User: The target is the YjbR protein from Actinomycetes.

Target sequence: MITADDVRRVAMALPRTEEKIVRDRVTFRVGRIVYIGISPDETSMGFAFPKEERPALIAAEPEKFHMPRPSDERYNWVRVWLGAIDETEMRELVEDAWRMVVPKRLHSLPGRHATP

Starting minibinder: GYLEGKTKEEIRQLILKGLKENSQSEKEFQKVLKFLDENPEWLNELVEYFAAFRPDEFDEEHFKFIVGLFYMMVWMEIQ

Co-folded model of the target and the binder:
Amino acid sequence: MITADDVRRVAMALPRTEEKIVRDRVTFRVGRIVYIGISPDETSMGFAFPKEERPALIAAEPEKFHMPRPSDERYNWVRVWLGAIDETEMRELVEDAWRMVVPKRLHSLPGRHATP
Amino acid sequence: GYLEGKTKEEIRQLILKGLKENSQSEKEFQKVLKFLDENPEWLNELVEYFAAFRPDEFDEEHFKFIVGLFYMMVWMEIQ
Repeated sequence: MITADDVRRVAMALPRTEEKIVRDRVTFRVGRIVYIGISPDETSMGFAFPKEERPALIAAEPEKFHMPRPSDERYNWVRVWLGAIDETEMRELVEDAWRMVVPKRLHSLPGRHATP
Repeated sequence: GYLEGKTKEEIRQLILKGLKENSQSEKEFQKVLKFLDENPEWLNELVEYFAAFRPDEFDEEHFKFIVGLFYMMVWMEIQ
């Protein structure tokens, strides 16, 4: 079972990542750009993802991925049930979301270190 | 590249254009502008973020993706 602590451990290892609690949601961001958000009940993780590709992702694995709230459908954002994934998949999702918000030169993670 | 040769002011204007494109109405956009006027570090930090890297680090698709997530964060703070 993937927990919020598991997600935190992976996200906080990524360069420029900061944790912020917003309305009982644990979020991870680069500056003011959120790329991970955990639901208040900690059952679902939102992550940055191209909204044009979202229908295909959900159709391929509807037991894992689901739509964000209707108010969030206009954003490049999708959610996954934390109980439906393992550590390898969680790490891949978190790292890919982070890659969407950082400069391309950082995309070769996880290196021994990353510089701006 | 998309940001090649752009000054910080030009990057700021590109961001503002993106925020307008993400807004569902002029009223919504004016609320975003008001928030950013009251919290100038938000936009200043994003401008500095884009300006700190080589011009080829962000293509147009990547830039717009980031601005969209920034817009989402602004709306979370406004509500």

Expert: All structures and binding effects here are computed, and only experiments could confirm them.

User: What does F53V+M72I do to the starting template?

Expert: This candidate is predicted to destabilize the complex greatly. The binder's loop residue Phe53 lies against the target's Arg16, Pro103, Arg105 and Pro116, whereas valine only grazes Pro103. In binder helix 4, Ile72 keeps methionine's contacts with target Tyr75 and Trp77 and adds Val34. Binder Glu57 also loses hydrogen bonds to the target backbone. A loosened loop may explain the drop, but neither edit is isolated.

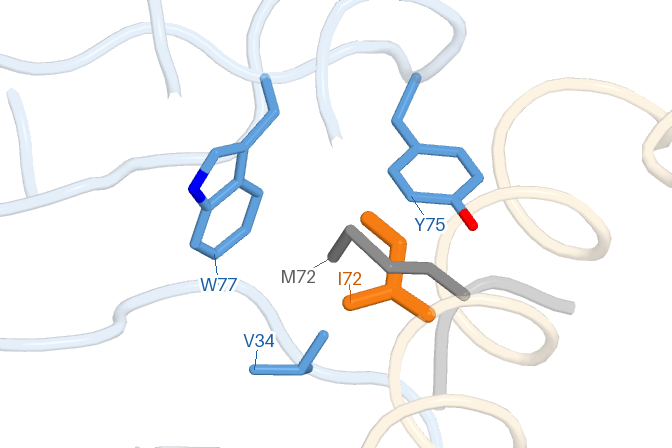
M72I beside target Val34, Tyr75 and Trp77, with the old side chain gray, the new one orange and target residues blue. In every panel, a dashed line is a polar contact in that particular model; a bond that most other predictions lack is treated as absent in the text.

User: What about E28Q?

Expert: It is expected to hurt. Glu28, in binder helix 2, forms a salt bridge with target Arg74, which glutamine hardly reaches. Since the two side chains are similar in size, the negative charge probably matters.

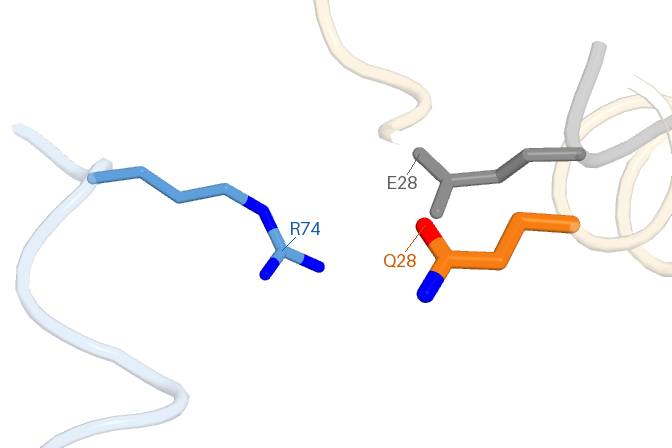
E28Q beside target Arg74.

User: How does E57D+W75Y fare?

Expert: It is predicted to be tolerated, without gain, so the template stays. In the binder loop, Asp57 trades glutamate's hydrogen bonds to the backbone of target Lys104 and Arg105 for a salt bridge with Arg105. At binder position 75, in helix 4, either ring only brushes target Arg74 and Tyr75.

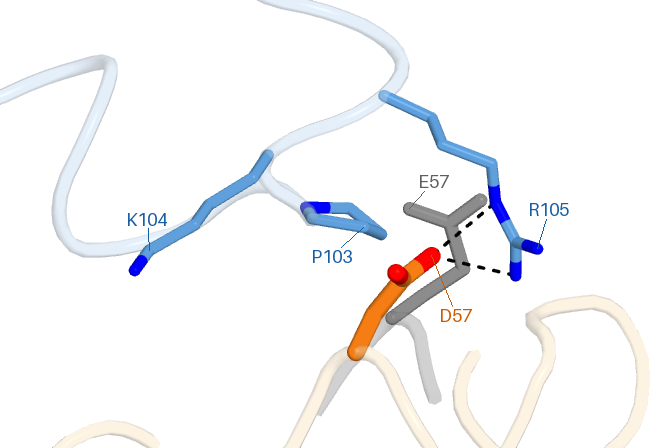
E57D with target Pro103, Lys104 and Arg105.

User: And Q24K?

Expert: This edit is predicted to be damaging. The binder's loop residue Gln24 hydrogen-bonds to target Arg74. Lysine stays in contact but loses that bond, and placing a positive charge beside arginine may add to the cost.

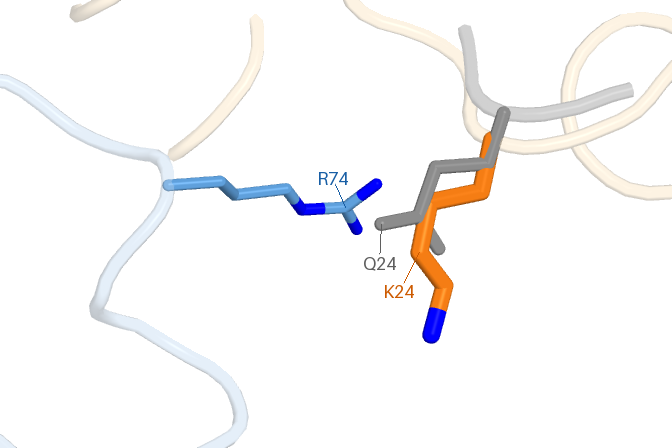
Q24K beside target Arg74.

User: What happens with D59W+L69F?

Expert: The pair is expected to hurt badly. In the template, loop residue Asp59 forms a salt bridge with target Lys104, and Leu69 in helix 4 nestles among target Ile33, Ala48 and Trp77. The candidate cannot be placed reliably on the target, so its contacts are unknown. Lost charge pairing and crowding are both plausible causes.

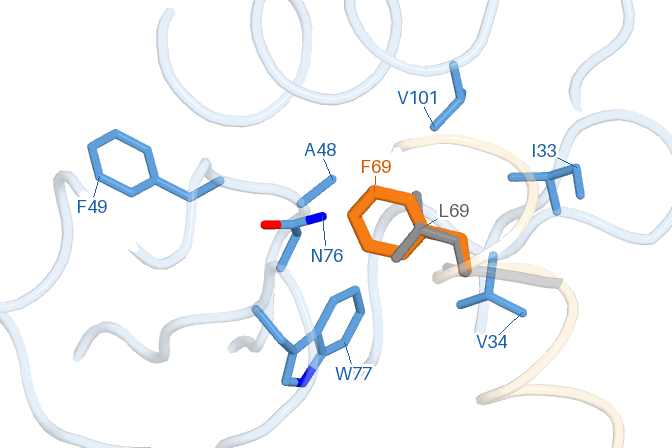
L69F among target Ile33, Val34, Ala48, Phe49, Asn76, Trp77 and Val101.

User: What about W42D+F53V?

Expert: Together they are predicted to destabilize the complex. Trp42, in binder helix 3, rests against target Arg32, and aspartate keeps that contact while adding a salt bridge. Binder Val53 again gives up most of phenylalanine's contacts. Either lost ring could be responsible.

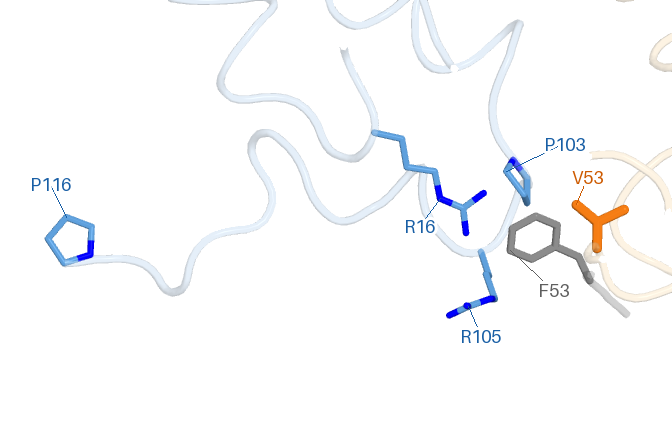
F53V with target Arg16, Pro103, Arg105 and Pro116.

User: And W42D alone?

Expert: It too is expected to hurt, despite the new salt bridge with target Arg32. A broad aromatic face may suit this arginine better, especially as binder Glu45 already supplies a negative partner. Binder Arg54 also ends up near target Arg105, a possible repulsion. The starting design remains the template.

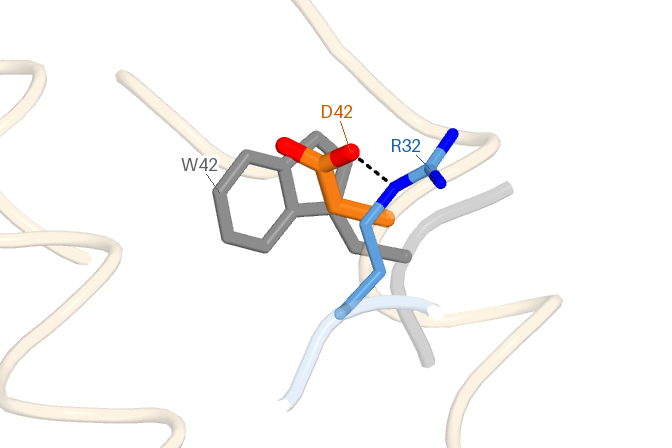
W42D beside target Arg32.

User: How does E57D+Y71H do?

Expert: This candidate is predicted to be advantageous and becomes the template. In binder helix 4, His71 keeps tyrosine's contact with target Tyr75 and adds a hydrogen bond to it. Binder Asp57 gains a salt bridge with target Arg105 and, while other hydrogen bonds go, retains the one joining its backbone to that of target Lys104. Since E57D brings no gain alongside W75Y, histidine may matter more, but neither edit is tested alone.

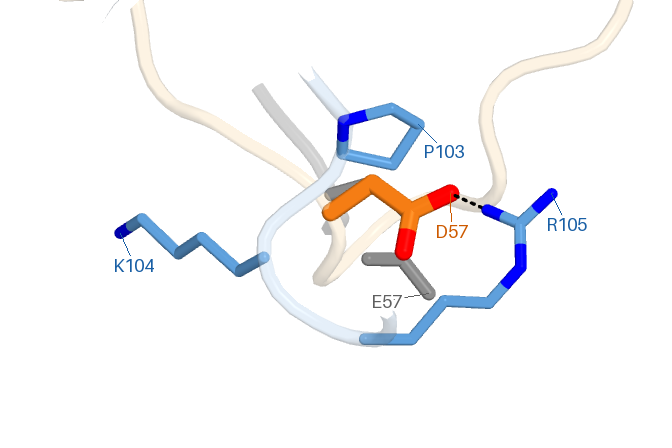
E57D near target Pro103, Lys104 and Arg105.

User: What does W42I+F65Y do?

Expert: It is predicted to leave stability about the same, and is not kept. Binder Ile42 still leans on target Arg32. In binder helix 4, Tyr65 holds phenylalanine's contacts with target Pro50, Asn76 and Met100 but loses Ala48 and Phe49. A nonpolar side chain may be enough at position 42, even without a ring.

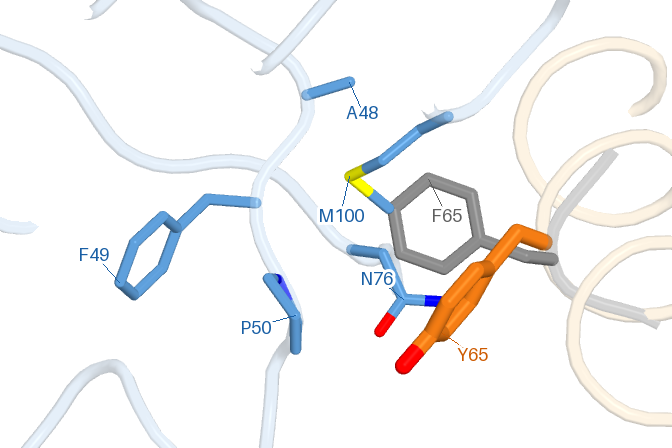
F65Y among target Ala48, Phe49, Pro50, Asn76 and Met100.

User: And M73S?

Expert: Serine is predicted to stabilize the complex, so it joins E57D+Y71H in the template. Met73, in binder helix 4, touches target Arg29 and Val34, whereas serine hydrogen-bonds to the backbone of target Arg32 and Val34. Nearby, binder Met72 gains contact with target Val34 and Asp72, and binder Glu77 forms a salt bridge with target Arg29. The small hydroxyl side chain probably satisfies exposed backbone groups while letting its neighbors fit more closely.

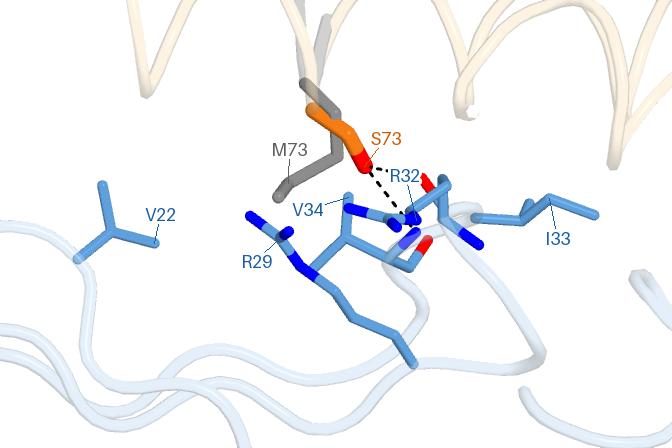
M73S with target Val22, Arg29, Arg32, Ile33 and Val34.

User: What about E45D+F65Q?

Expert: The pair is predicted to be tolerated, leaving the template unchanged. In binder helix 3, Asp45 preserves glutamate's salt bridge with target Arg32. Binder Gln65 retains only target Met100 from the ring's partners. Added contacts from binder Phe53 to target Arg16 and binder Phe58 to target Pro103 may compensate.

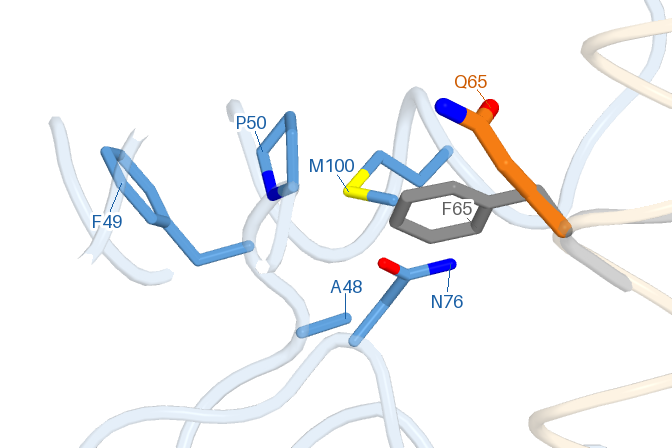
F65Q among target Ala48, Phe49, Pro50, Asn76 and Met100.

User: How does H62W+L69I fare?

Expert: It is predicted to be damaging. In binder helix 4, Trp62 keeps histidine's hydrogen bond to the backbone of target Met100 and adds contact with Val101 and Val102. Binder Ile69 still meets target Ile33 but exchanges Ala48 and Trp77 for Val34 and Asn76. Meanwhile, binder Tyr49 loses target Ile33, and binder Asp57 loses target Pro103 and Lys104. Tryptophan's bulk or isoleucine's branching near the backbone could be shifting the fit.

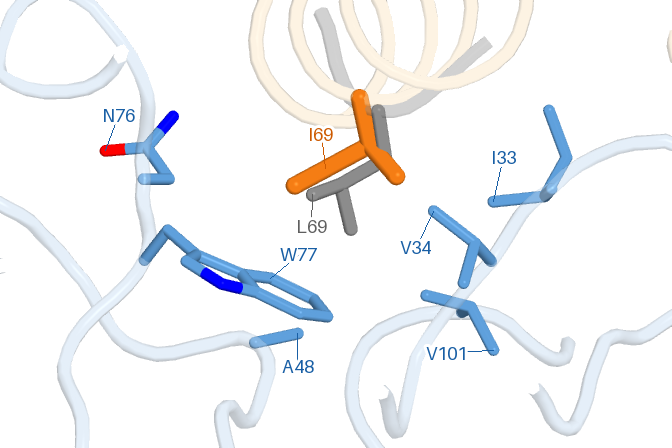
L69I among target Ile33, Val34, Ala48, Asn76, Trp77 and Val101.

User: What happens with D57K?

Expert: It is expected to neither help nor hurt, so the template keeps Asp57. Lysine gives up the contact with target Pro103, the backbone hydrogen bond with Lys104 and the salt bridge with Arg105, and merely skims Lys104. Binder Asp59 loses its salt bridge too. The contacts do not explain why this costs so little.

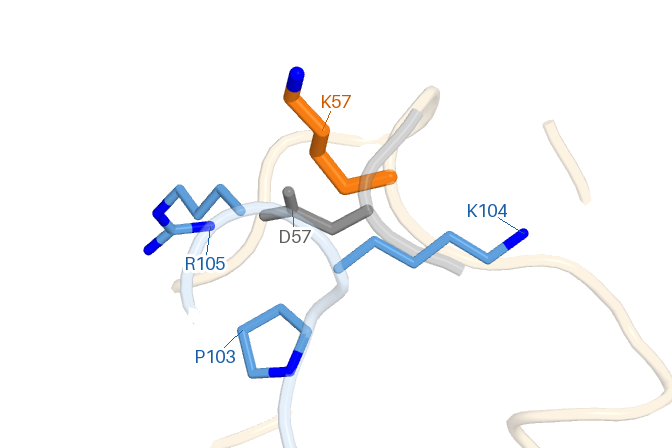
D57K with target Pro103, Lys104 and Arg105.

User: And M76A?

Expert: Alanine is predicted to be tolerated, but is not carried forward. Met76, in binder helix 4, has only glancing contact with target Val22, Arg23, Arg25, Thr27 and Val34, so there is probably little to lose. Binder Ala76 hydrogen-bonds through its backbone to target Arg23. Binder Glu77 loses its salt bridges with target Lys20 and Arg29, suggesting they are dispensable.

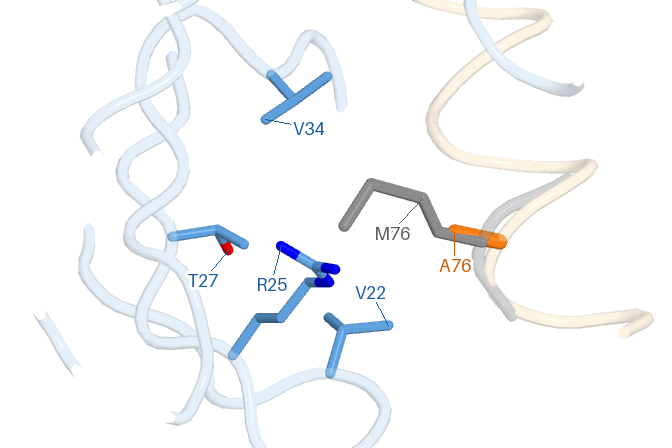
M76A near target Val22, Arg25, Thr27 and Val34.

User: What about D57L?

Expert: Predicted stability is about unchanged, and the template stands. Leucine still lies against target Pro103 and Arg105, without aspartate's salt bridge or backbone hydrogen bond. Binder Phe53 and Phe58 gain contacts, and binder Arg54 no longer sits close to the like charge of target Arg105, which may balance the loss.

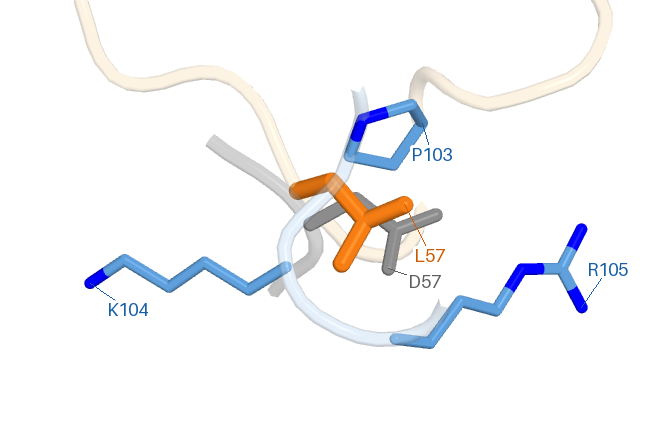
D57L with target Pro103, Lys104 and Arg105.

User: How does F65D do?

Expert: This edit is predicted to be tolerated, with no advantage over the template. Aspartate loses the ring's contacts with target Ala48, Phe49 and Pro50, but still touches Met100 and hydrogen-bonds to Asn76. That polar bond may offset the lost packing, or the ring may simply contribute little.

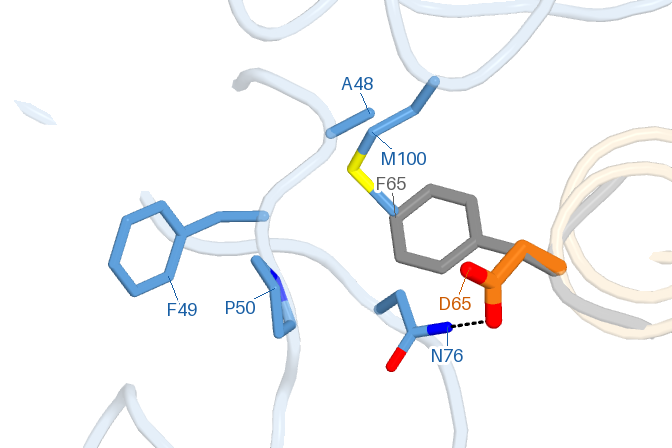
F65D among target Ala48, Phe49, Pro50, Asn76 and Met100.

User: Which candidate is best overall?

Expert: The template carrying E57D+Y71H+M73S, which is predicted to form a far more stable complex than the starting design, with a confidently modelled interface.

Its sequence: GYLEGKTKEEIRQLILKGLKENSQSEKEFQKVLKFLDENPEWLNELVEYFAAFRPDDFDEEHFKFIVGLFHMSVWMEIQ

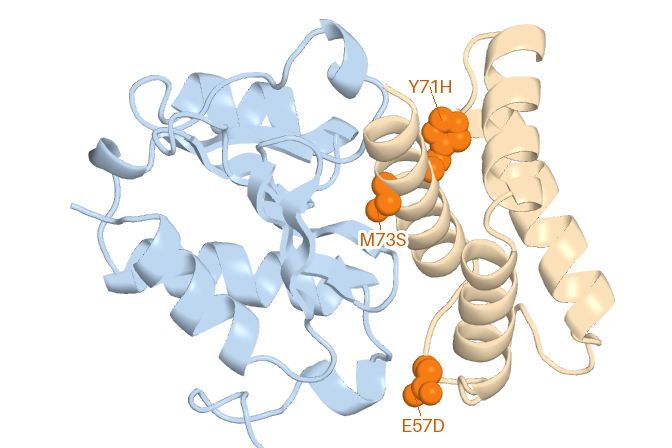
The final complex, with the target pale blue, the binder pale orange and the side chains changed by E57D+Y71H+M73S as orange spheres.

User: What does this target want from a binder?

Expert: The predictions favor a nonpolar face on binder helix 4, supported by well-placed hydrogen bonds. Binder Ile66, Leu69 and Met72 cover the target patch around Ile33, Val34 and Trp77. The clearest single gain is a small serine at binder position 73, bonding to the target backbone. Binder His71, bonding to target Tyr75, is favored in combination with Asp57.

Around that face, the target's arginines appear to want particular partners: Arg74 an acid at binder position 28 and a neutral hydrogen-bonding side chain at 24, and Arg32 a nonpolar side chain at 42 alongside either acid at 45. Binder positions 57, 65 and 76 are permissive, even where their contacts look extensive.

The predictions argue against glutamine at 28, lysine at 24 and aspartate at 42. They also disfavor every candidate that shrinks binder Phe53 or reshapes Leu69, although those edits appear only in pairs.